A phenylalanine on a β-strand lies at the heart of this site, amid a hydrophobic patch bordered by a helix and several loops. The target is a Phage-Barnase-EndoU-ColicinE5/D-RelE like nuclease 2 domain-containing protein from Bacillota, possibly a single domain of it, and the binder is a 115-residue nanobody. All structures and binding effects described here come from prediction rather than measurement.

Target sequence: MDILPKKKKESATDPYTTANTMAALEFDANDVCEELKAITVKDYAETMFDDRNAAAPPFFVFYRNIQTKDVYIKVKIRDKATGKVFCVSFHFVRYPKPSPLPYEG

Starting nanobody: QVQLQESGGGLVQAGGSLRLSCAASGSTISKYFTTWYRQAPGKQREWVATMVFGGPIHYASSVEGRFTLSRDNAKNTVYLQMNSLKPEDTAVYYCNLINIVVGYWGQGTQVTVSS

Numbering is sequential along each chain and follows no antibody scheme. Initially, the binder's Phe33, Thr50 and Val52 converge on that phenylalanine, target Phe60, while CDR3 lies against target Leu36, Lys37 and Val85. Each trial alters the template, meaning the best design so far.

The first trial changes histidine 58 to asparagine in CDR2, and the predicted binding outlook is positive. Asparagine keeps the histidine's hydrogen bond to target Thr47 but no longer reaches target Phe49. Elsewhere, binder Phe33 gains target Val85 and binder Glu46 gains target Ala55. A compact amide may supply the polar contact while letting the surfaces settle together. This variant becomes the template.

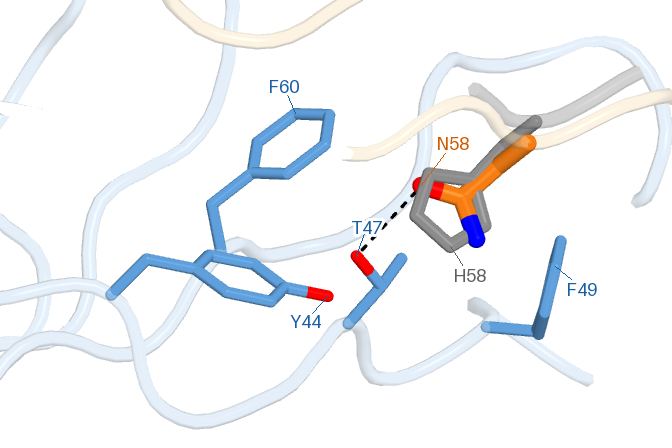
Histidine 58 to asparagine beside target Thr47 and Phe49, with the old side chain gray, the new one orange and target residues blue. Only one of the repeated predictions is pictured each time, with dashes for its possible hydrogen bonds; the text goes by what most predictions agree on, which may be fewer bonds.

Changing glycine 55 to valine in CDR2 is predicted to lower binding. Valine presses against target Val41 and Tyr103, which glycine only grazes, but binder Phe53 loses target Phe62 and binder Pro56 loses target Tyr44. The loop may need glycine's backbone freedom more than extra hydrophobic surface. The template stays.

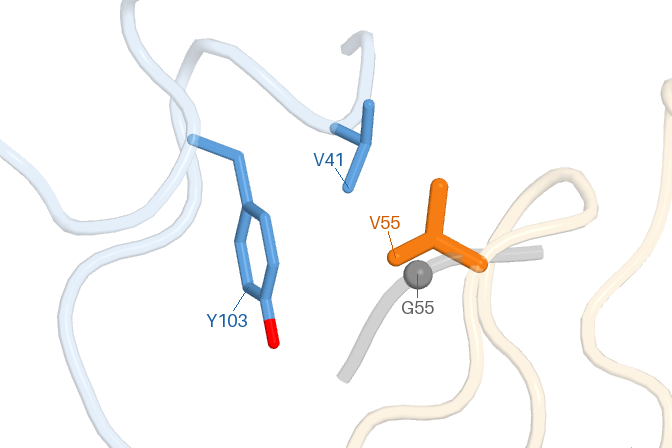
Glycine 55 to valine, with target Val41 and Tyr103.

The phenylalanine 33 to isoleucine variant, altered in CDR1, is modelled as a weaker binder than the template and is dropped. The ring spans target Phe60, Phe62, Ile77 and Val85, whereas isoleucine retains only Phe60 and Ile77. A smaller, branched side chain apparently underfills this broad patch.

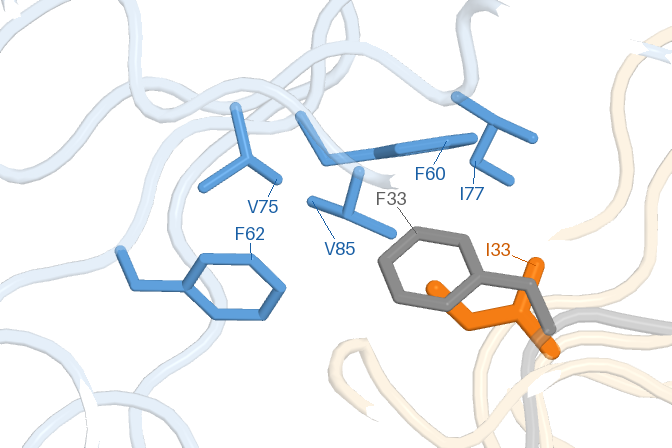
Phenylalanine 33 to isoleucine, with target Phe60, Phe62, Ile77 and Val85.

For isoleucine 98 to phenylalanine in CDR3, the computed binding call is a loss. The new ring keeps target Ile77 and Val85 but gives up Gly83 and Lys84. Binder Phe33 also loses Ile77 and Val85, suggesting that the two rings compete for space. Isoleucine stays for now.

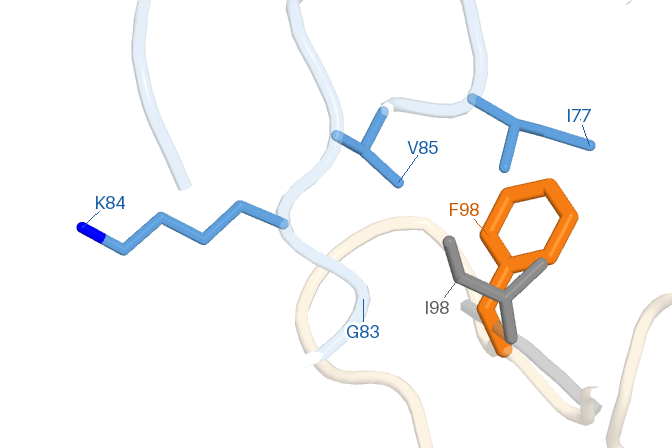
Isoleucine 98 to phenylalanine, with target Ile77, Gly83, Lys84 and Val85.

With proline 56 to threonine in CDR2 and isoleucine 100 to glutamate in CDR3, the predicted outlook is strongly negative. In the template, the proline rests on target Tyr44 and Tyr103, and the isoleucine on target Met1, Leu36 and Val85. The variant cannot be placed reliably, so its contacts are unknown. A looser loop or a charge against hydrophobic residues could be responsible, and neither substitution is kept.

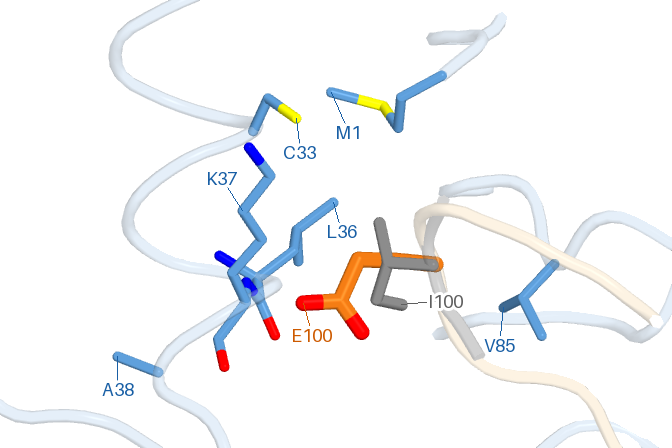
Isoleucine 100 to glutamate, with the variant laid onto the earlier design's pose near target Met1, Leu36 and Val85.

Changing valine 102 to arginine in CDR3 is expected to leave binding about the same. Both side chains merely brush target Gly83, and contact with target Lys37 passes from binder Val101 to Ile100. The position seems peripheral enough to tolerate a long, charged residue. The template is unchanged.

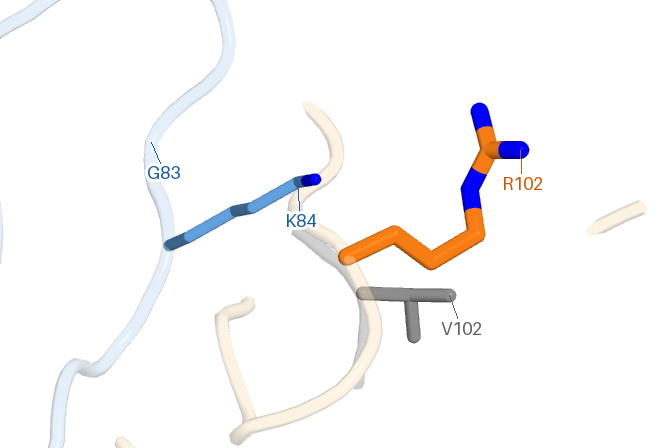
Valine 102 to arginine, with target Gly83 and Lys84.

The variant combining asparagine 58 to leucine with glycine 103 to proline in CDR3 is predicted to bind much more weakly and is discarded. Leucine touches target Thr47, Phe49 and Phe60 but cannot form the hydrogen bond to Thr47. Proline moves against target Gly83, while binder Ile98 loses target Gly83 and Lys84. The missing bond, a stiffened CDR3 or both may account for the decline.

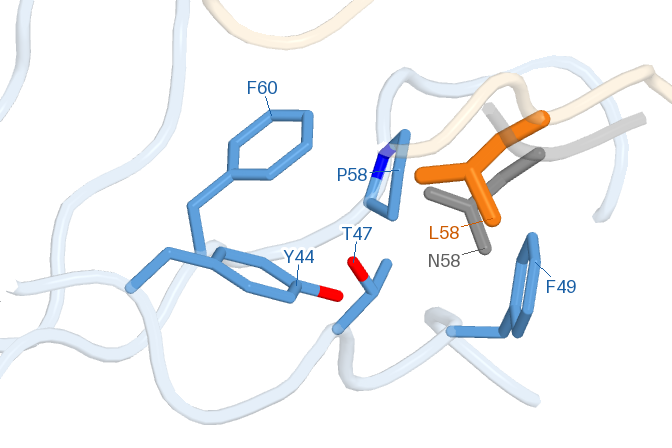
Asparagine 58 to leucine, with target Thr47, Phe49 and Phe60.

For proline 56 to tyrosine with isoleucine 100 to methionine, the computed call is a large loss. The tyrosine keeps target Tyr44 and Tyr103 and adds a backbone hydrogen bond to the latter. Methionine leaves target Met1 and extends to Ile39, Phe62 and Val75. Meanwhile binder Phe33 loses target Val85 and binder Val52 loses target Phe62, so the added bulk may disturb the central packing. Neither is retained.

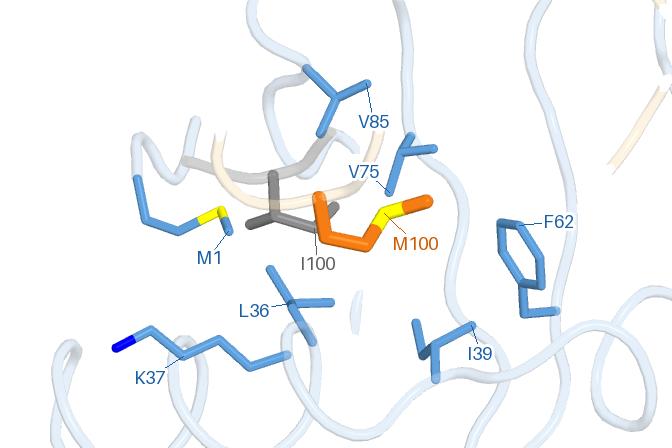
Isoleucine 100 to methionine, with target Leu36, Ile39, Phe62, Val75 and Val85.

For isoleucine 98 to alanine, the predicted outlook is positive. Alanine gives up target Ile77, Gly83 and Val85, keeping only Lys84, yet its neighbours gain: binder Phe33 reaches target Val75, Ile100 reaches target Phe86, and Trp105 reaches target Gly83. Together with the phenylalanine result, this suggests that a small residue here lets the surrounding side chains seat better. Ala98 joins Asn58 in the template.

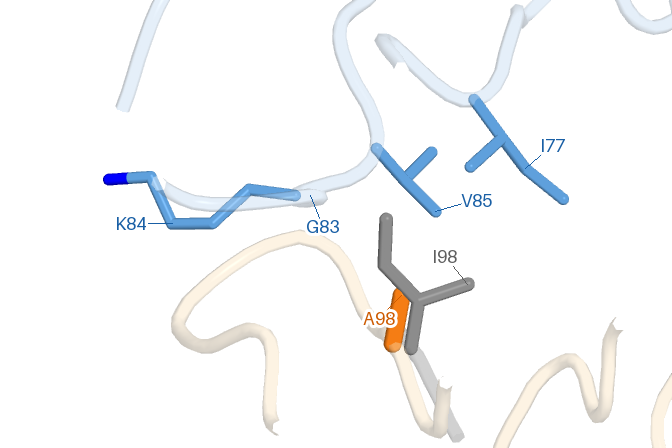
Isoleucine 98 to alanine, with target Ile77, Gly83, Lys84 and Val85.

Introducing isoleucine 100 to proline and tyrosine 104 to phenylalanine, both in CDR3, is predicted to leave binding essentially intact. Proline keeps target Leu36 but loses Lys37, Val85 and Phe86, and either ring at 104 only skims target Thr82. New hydrogen bonds from binder Asn96 and Trp105 to the backbone of target Gly83 and Thr82, respectively, may compensate. The pair is not adopted.

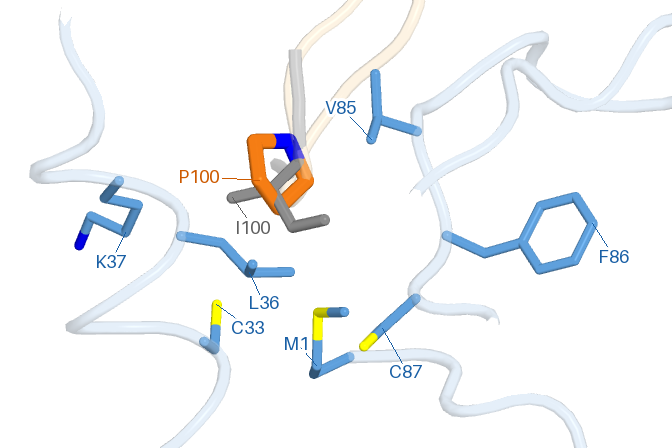
Isoleucine 100 to proline, with target Leu36, Lys37, Val85 and Phe86.

The proline 56 to tryptophan variant is modelled as a far weaker binder and is set aside. Tryptophan keeps target Tyr44 and Tyr103, reaches target Thr47 and adds a backbone hydrogen bond to Tyr103. These contacts do not explain the decline, which may reflect the loss of proline's constraint on the CDR2 backbone.

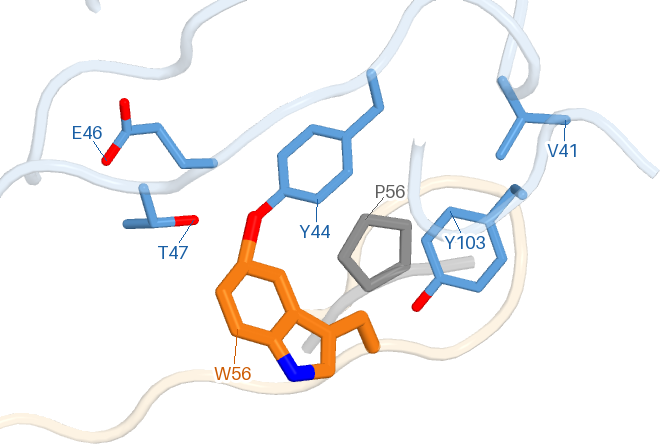
Proline 56 to tryptophan, with target Tyr44, Thr47 and Tyr103.

The computed call for proline 56 to leucine is a large loss. Leucine meets the same target tyrosines, but binder Val52 loses target Phe62 and binder Val101 loses target Lys37. Since polar, aromatic and aliphatic replacements all accompany steep declines, proline's rigid, compact ring is probably what matters. Pro56 stays.

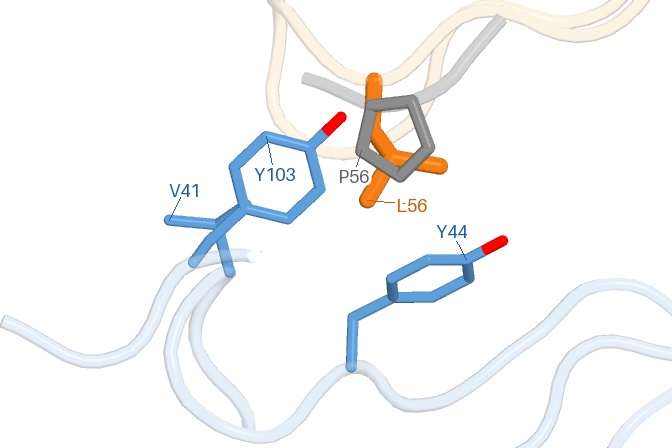
Proline 56 to leucine, with target Val41, Tyr44 and Tyr103.

For glycine 103 to tyrosine, the predicted outlook is neutral. The ring lies against target Thr82 and Lys84, which glycine scarcely reaches. However, binder Asn99 loses its backbone hydrogen bond with target Val85, and binder Trp105 trades its bond to the backbone of target Ala81 for one to Thr82. Gains and losses seem to cancel, and the template stands.

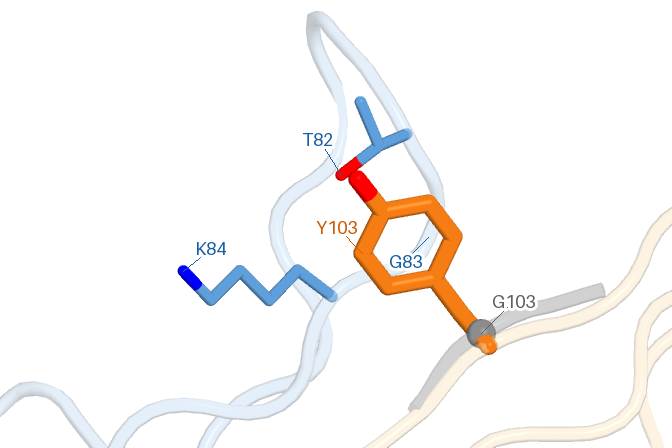
Binder glycine 103 to tyrosine, with target Thr82, Gly83 and Lys84.

Changing phenylalanine 33 to methionine and isoleucine 100 to leucine together is expected to lower binding sharply. Methionine loses target Val75 and Val85, while leucine exchanges target Lys37 and Phe86 for Ile39 and Val75. Reduced coverage at 33 echoes the earlier isoleucine variant, although the two substitutions cannot be separated here. Both are dropped.

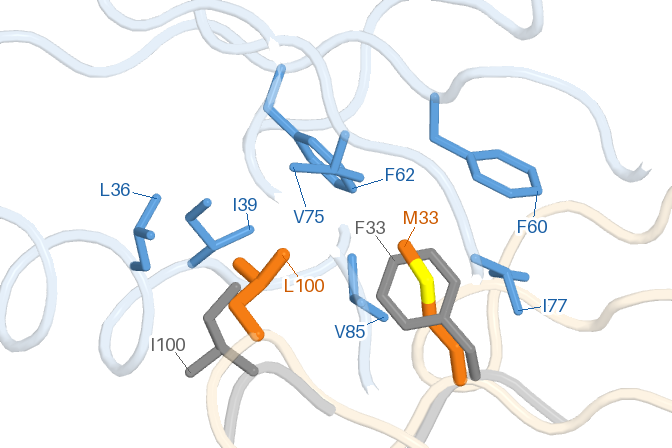
Phenylalanine 33 to methionine and isoleucine 100 to leucine, with target Leu36, Ile39, Phe60, Phe62, Val75 and Val85.

The valine 101 to threonine variant, altered in CDR3, is predicted to be neither stronger nor weaker than the template. Valine leans on target Lys37, whereas the similarly shaped but polar threonine makes only glancing contact with target Lys37 and Lys84. This edge contact appears to contribute little, and valine remains.

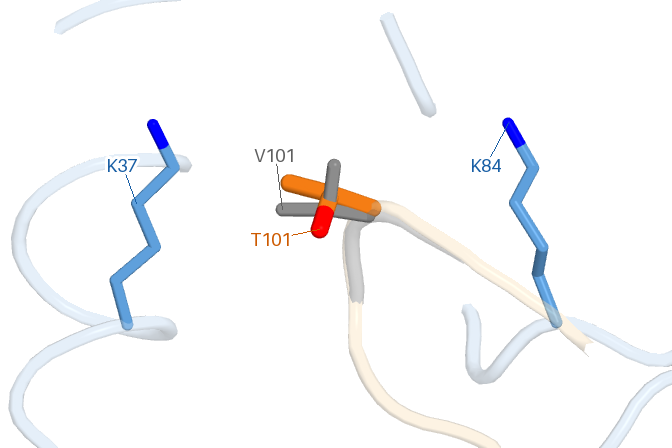
Valine 101 to threonine, with target Lys37 and Lys84.

For threonine 50 to histidine with glycine 55 to alanine, both in CDR2, the computed call is a large loss. Histidine adds target Ile77 to the threonine's contact with Phe60, and alanine meets target Tyr103. The framework contacts shift: binder Tyr37 loses target Pro57, Glu46 loses target Ala55, and Trp47 swaps its backbone bond with target Ala55 for a bond to Ala56. Crowding at either position could be the cause, and neither is kept.

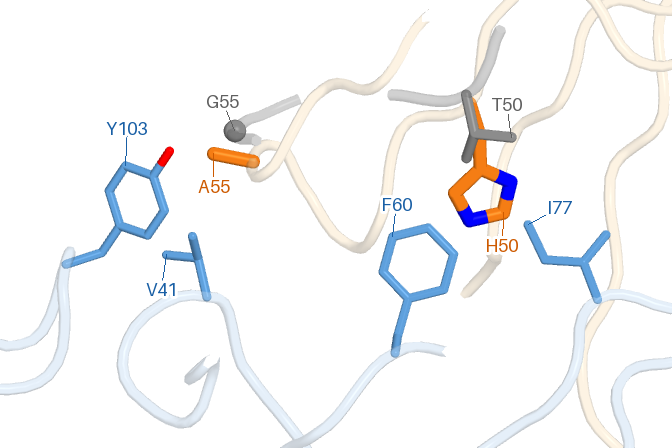
Threonine 50 to histidine and glycine 55 to alanine, with target Val41, Phe60, Ile77 and Tyr103.

With asparagine 99 to serine and isoleucine 100 to valine in CDR3, the predicted outlook is positive. Serine preserves the backbone hydrogen bond with target Val85, and valine keeps target Leu36, Lys37 and Val85 while releasing Phe86. Binder Asn96 gains a hydrogen bond to the backbone of target Gly83. Smaller side chains may let the loop fit more closely, though neither can be credited alone. Both enter the template.

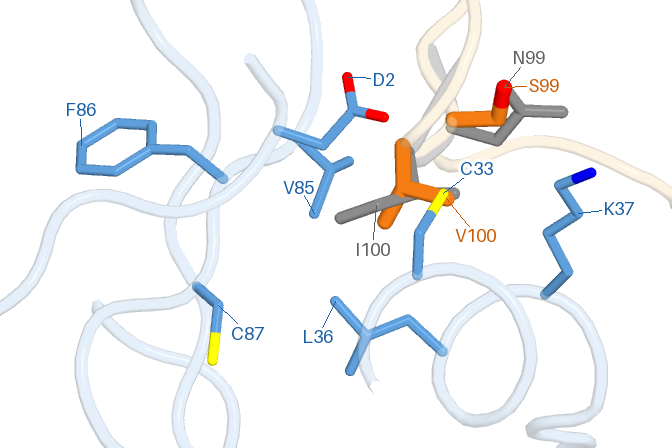
Asparagine 99 to serine and isoleucine 100 to valine, with target Leu36, Lys37, Val85 and Phe86.

Changing valine 52 to tyrosine in CDR2 is predicted to lower binding greatly. Valine sits against target Phe60 and Phe62, and with tyrosine no dependable arrangement of the complex emerges. The larger ring probably does not fit, although no new contacts are available to confirm this. Valine is retained.

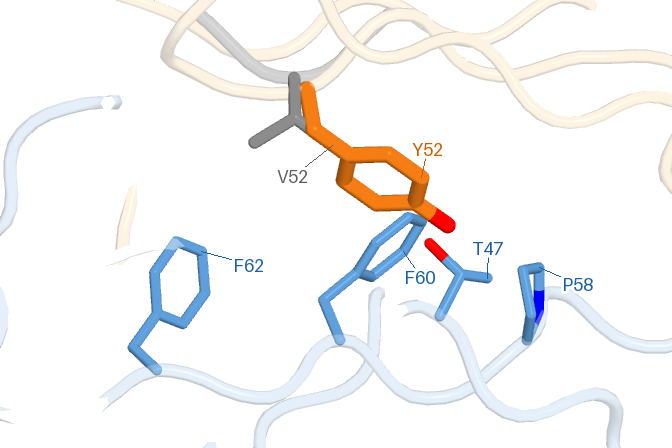
Valine 52 to tyrosine, with the variant laid onto the earlier design's pose near target Phe60 and Phe62.

The best design overall carries histidine 58 to asparagine, isoleucine 98 to alanine, asparagine 99 to serine and isoleucine 100 to valine. It is predicted to bind far better than the starting nanobody, with a confidently modelled interface.

Final nanobody: QVQLQESGGGLVQAGGSLRLSCAASGSTISKYFTTWYRQAPGKQREWVATMVFGGPINYASSVEGRFTLSRDNAKNTVYLQMNSLKPEDTAVYYCNLASVVVGYWGQGTQVTVSS

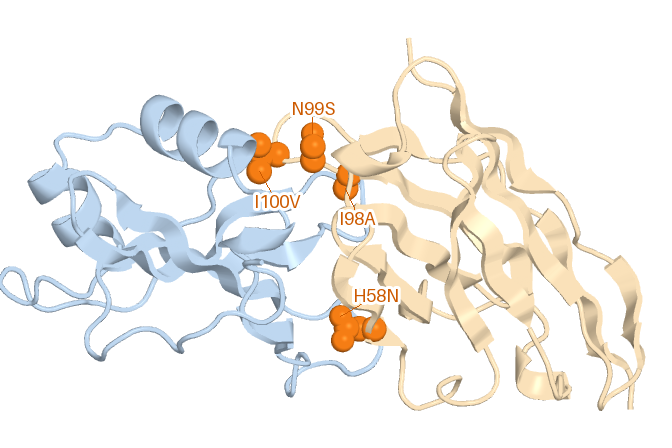
The whole final complex, with the target pale blue, the binder pale orange and side chains that differ from the start as orange spheres.

For this target, the predictions favor an aromatic ring at binder position 33 covering target Phe60, Phe62, Val75, Ile77 and Val85, supported by compact residues at 50 and 52. In CDR2 they favor glycine at 55, proline at 56 against target Tyr44 and Tyr103, and a small hydrogen-bonding residue at 58 facing target Thr47. In CDR3 they favor alanine at 98 and, as a pair, serine at 99 and valine at 100 beside target Val85 and Leu36. Binder Tyr37, Trp47, Phe53 and Trp105 also carry the modelled interface but are untested, while positions 101 to 104 tolerate some change with no predicted gain. The predictions argue against replacing Phe33 or Pro56 and against adding bulk at 52, 55 or 98, even when the larger side chain makes new contacts of its own.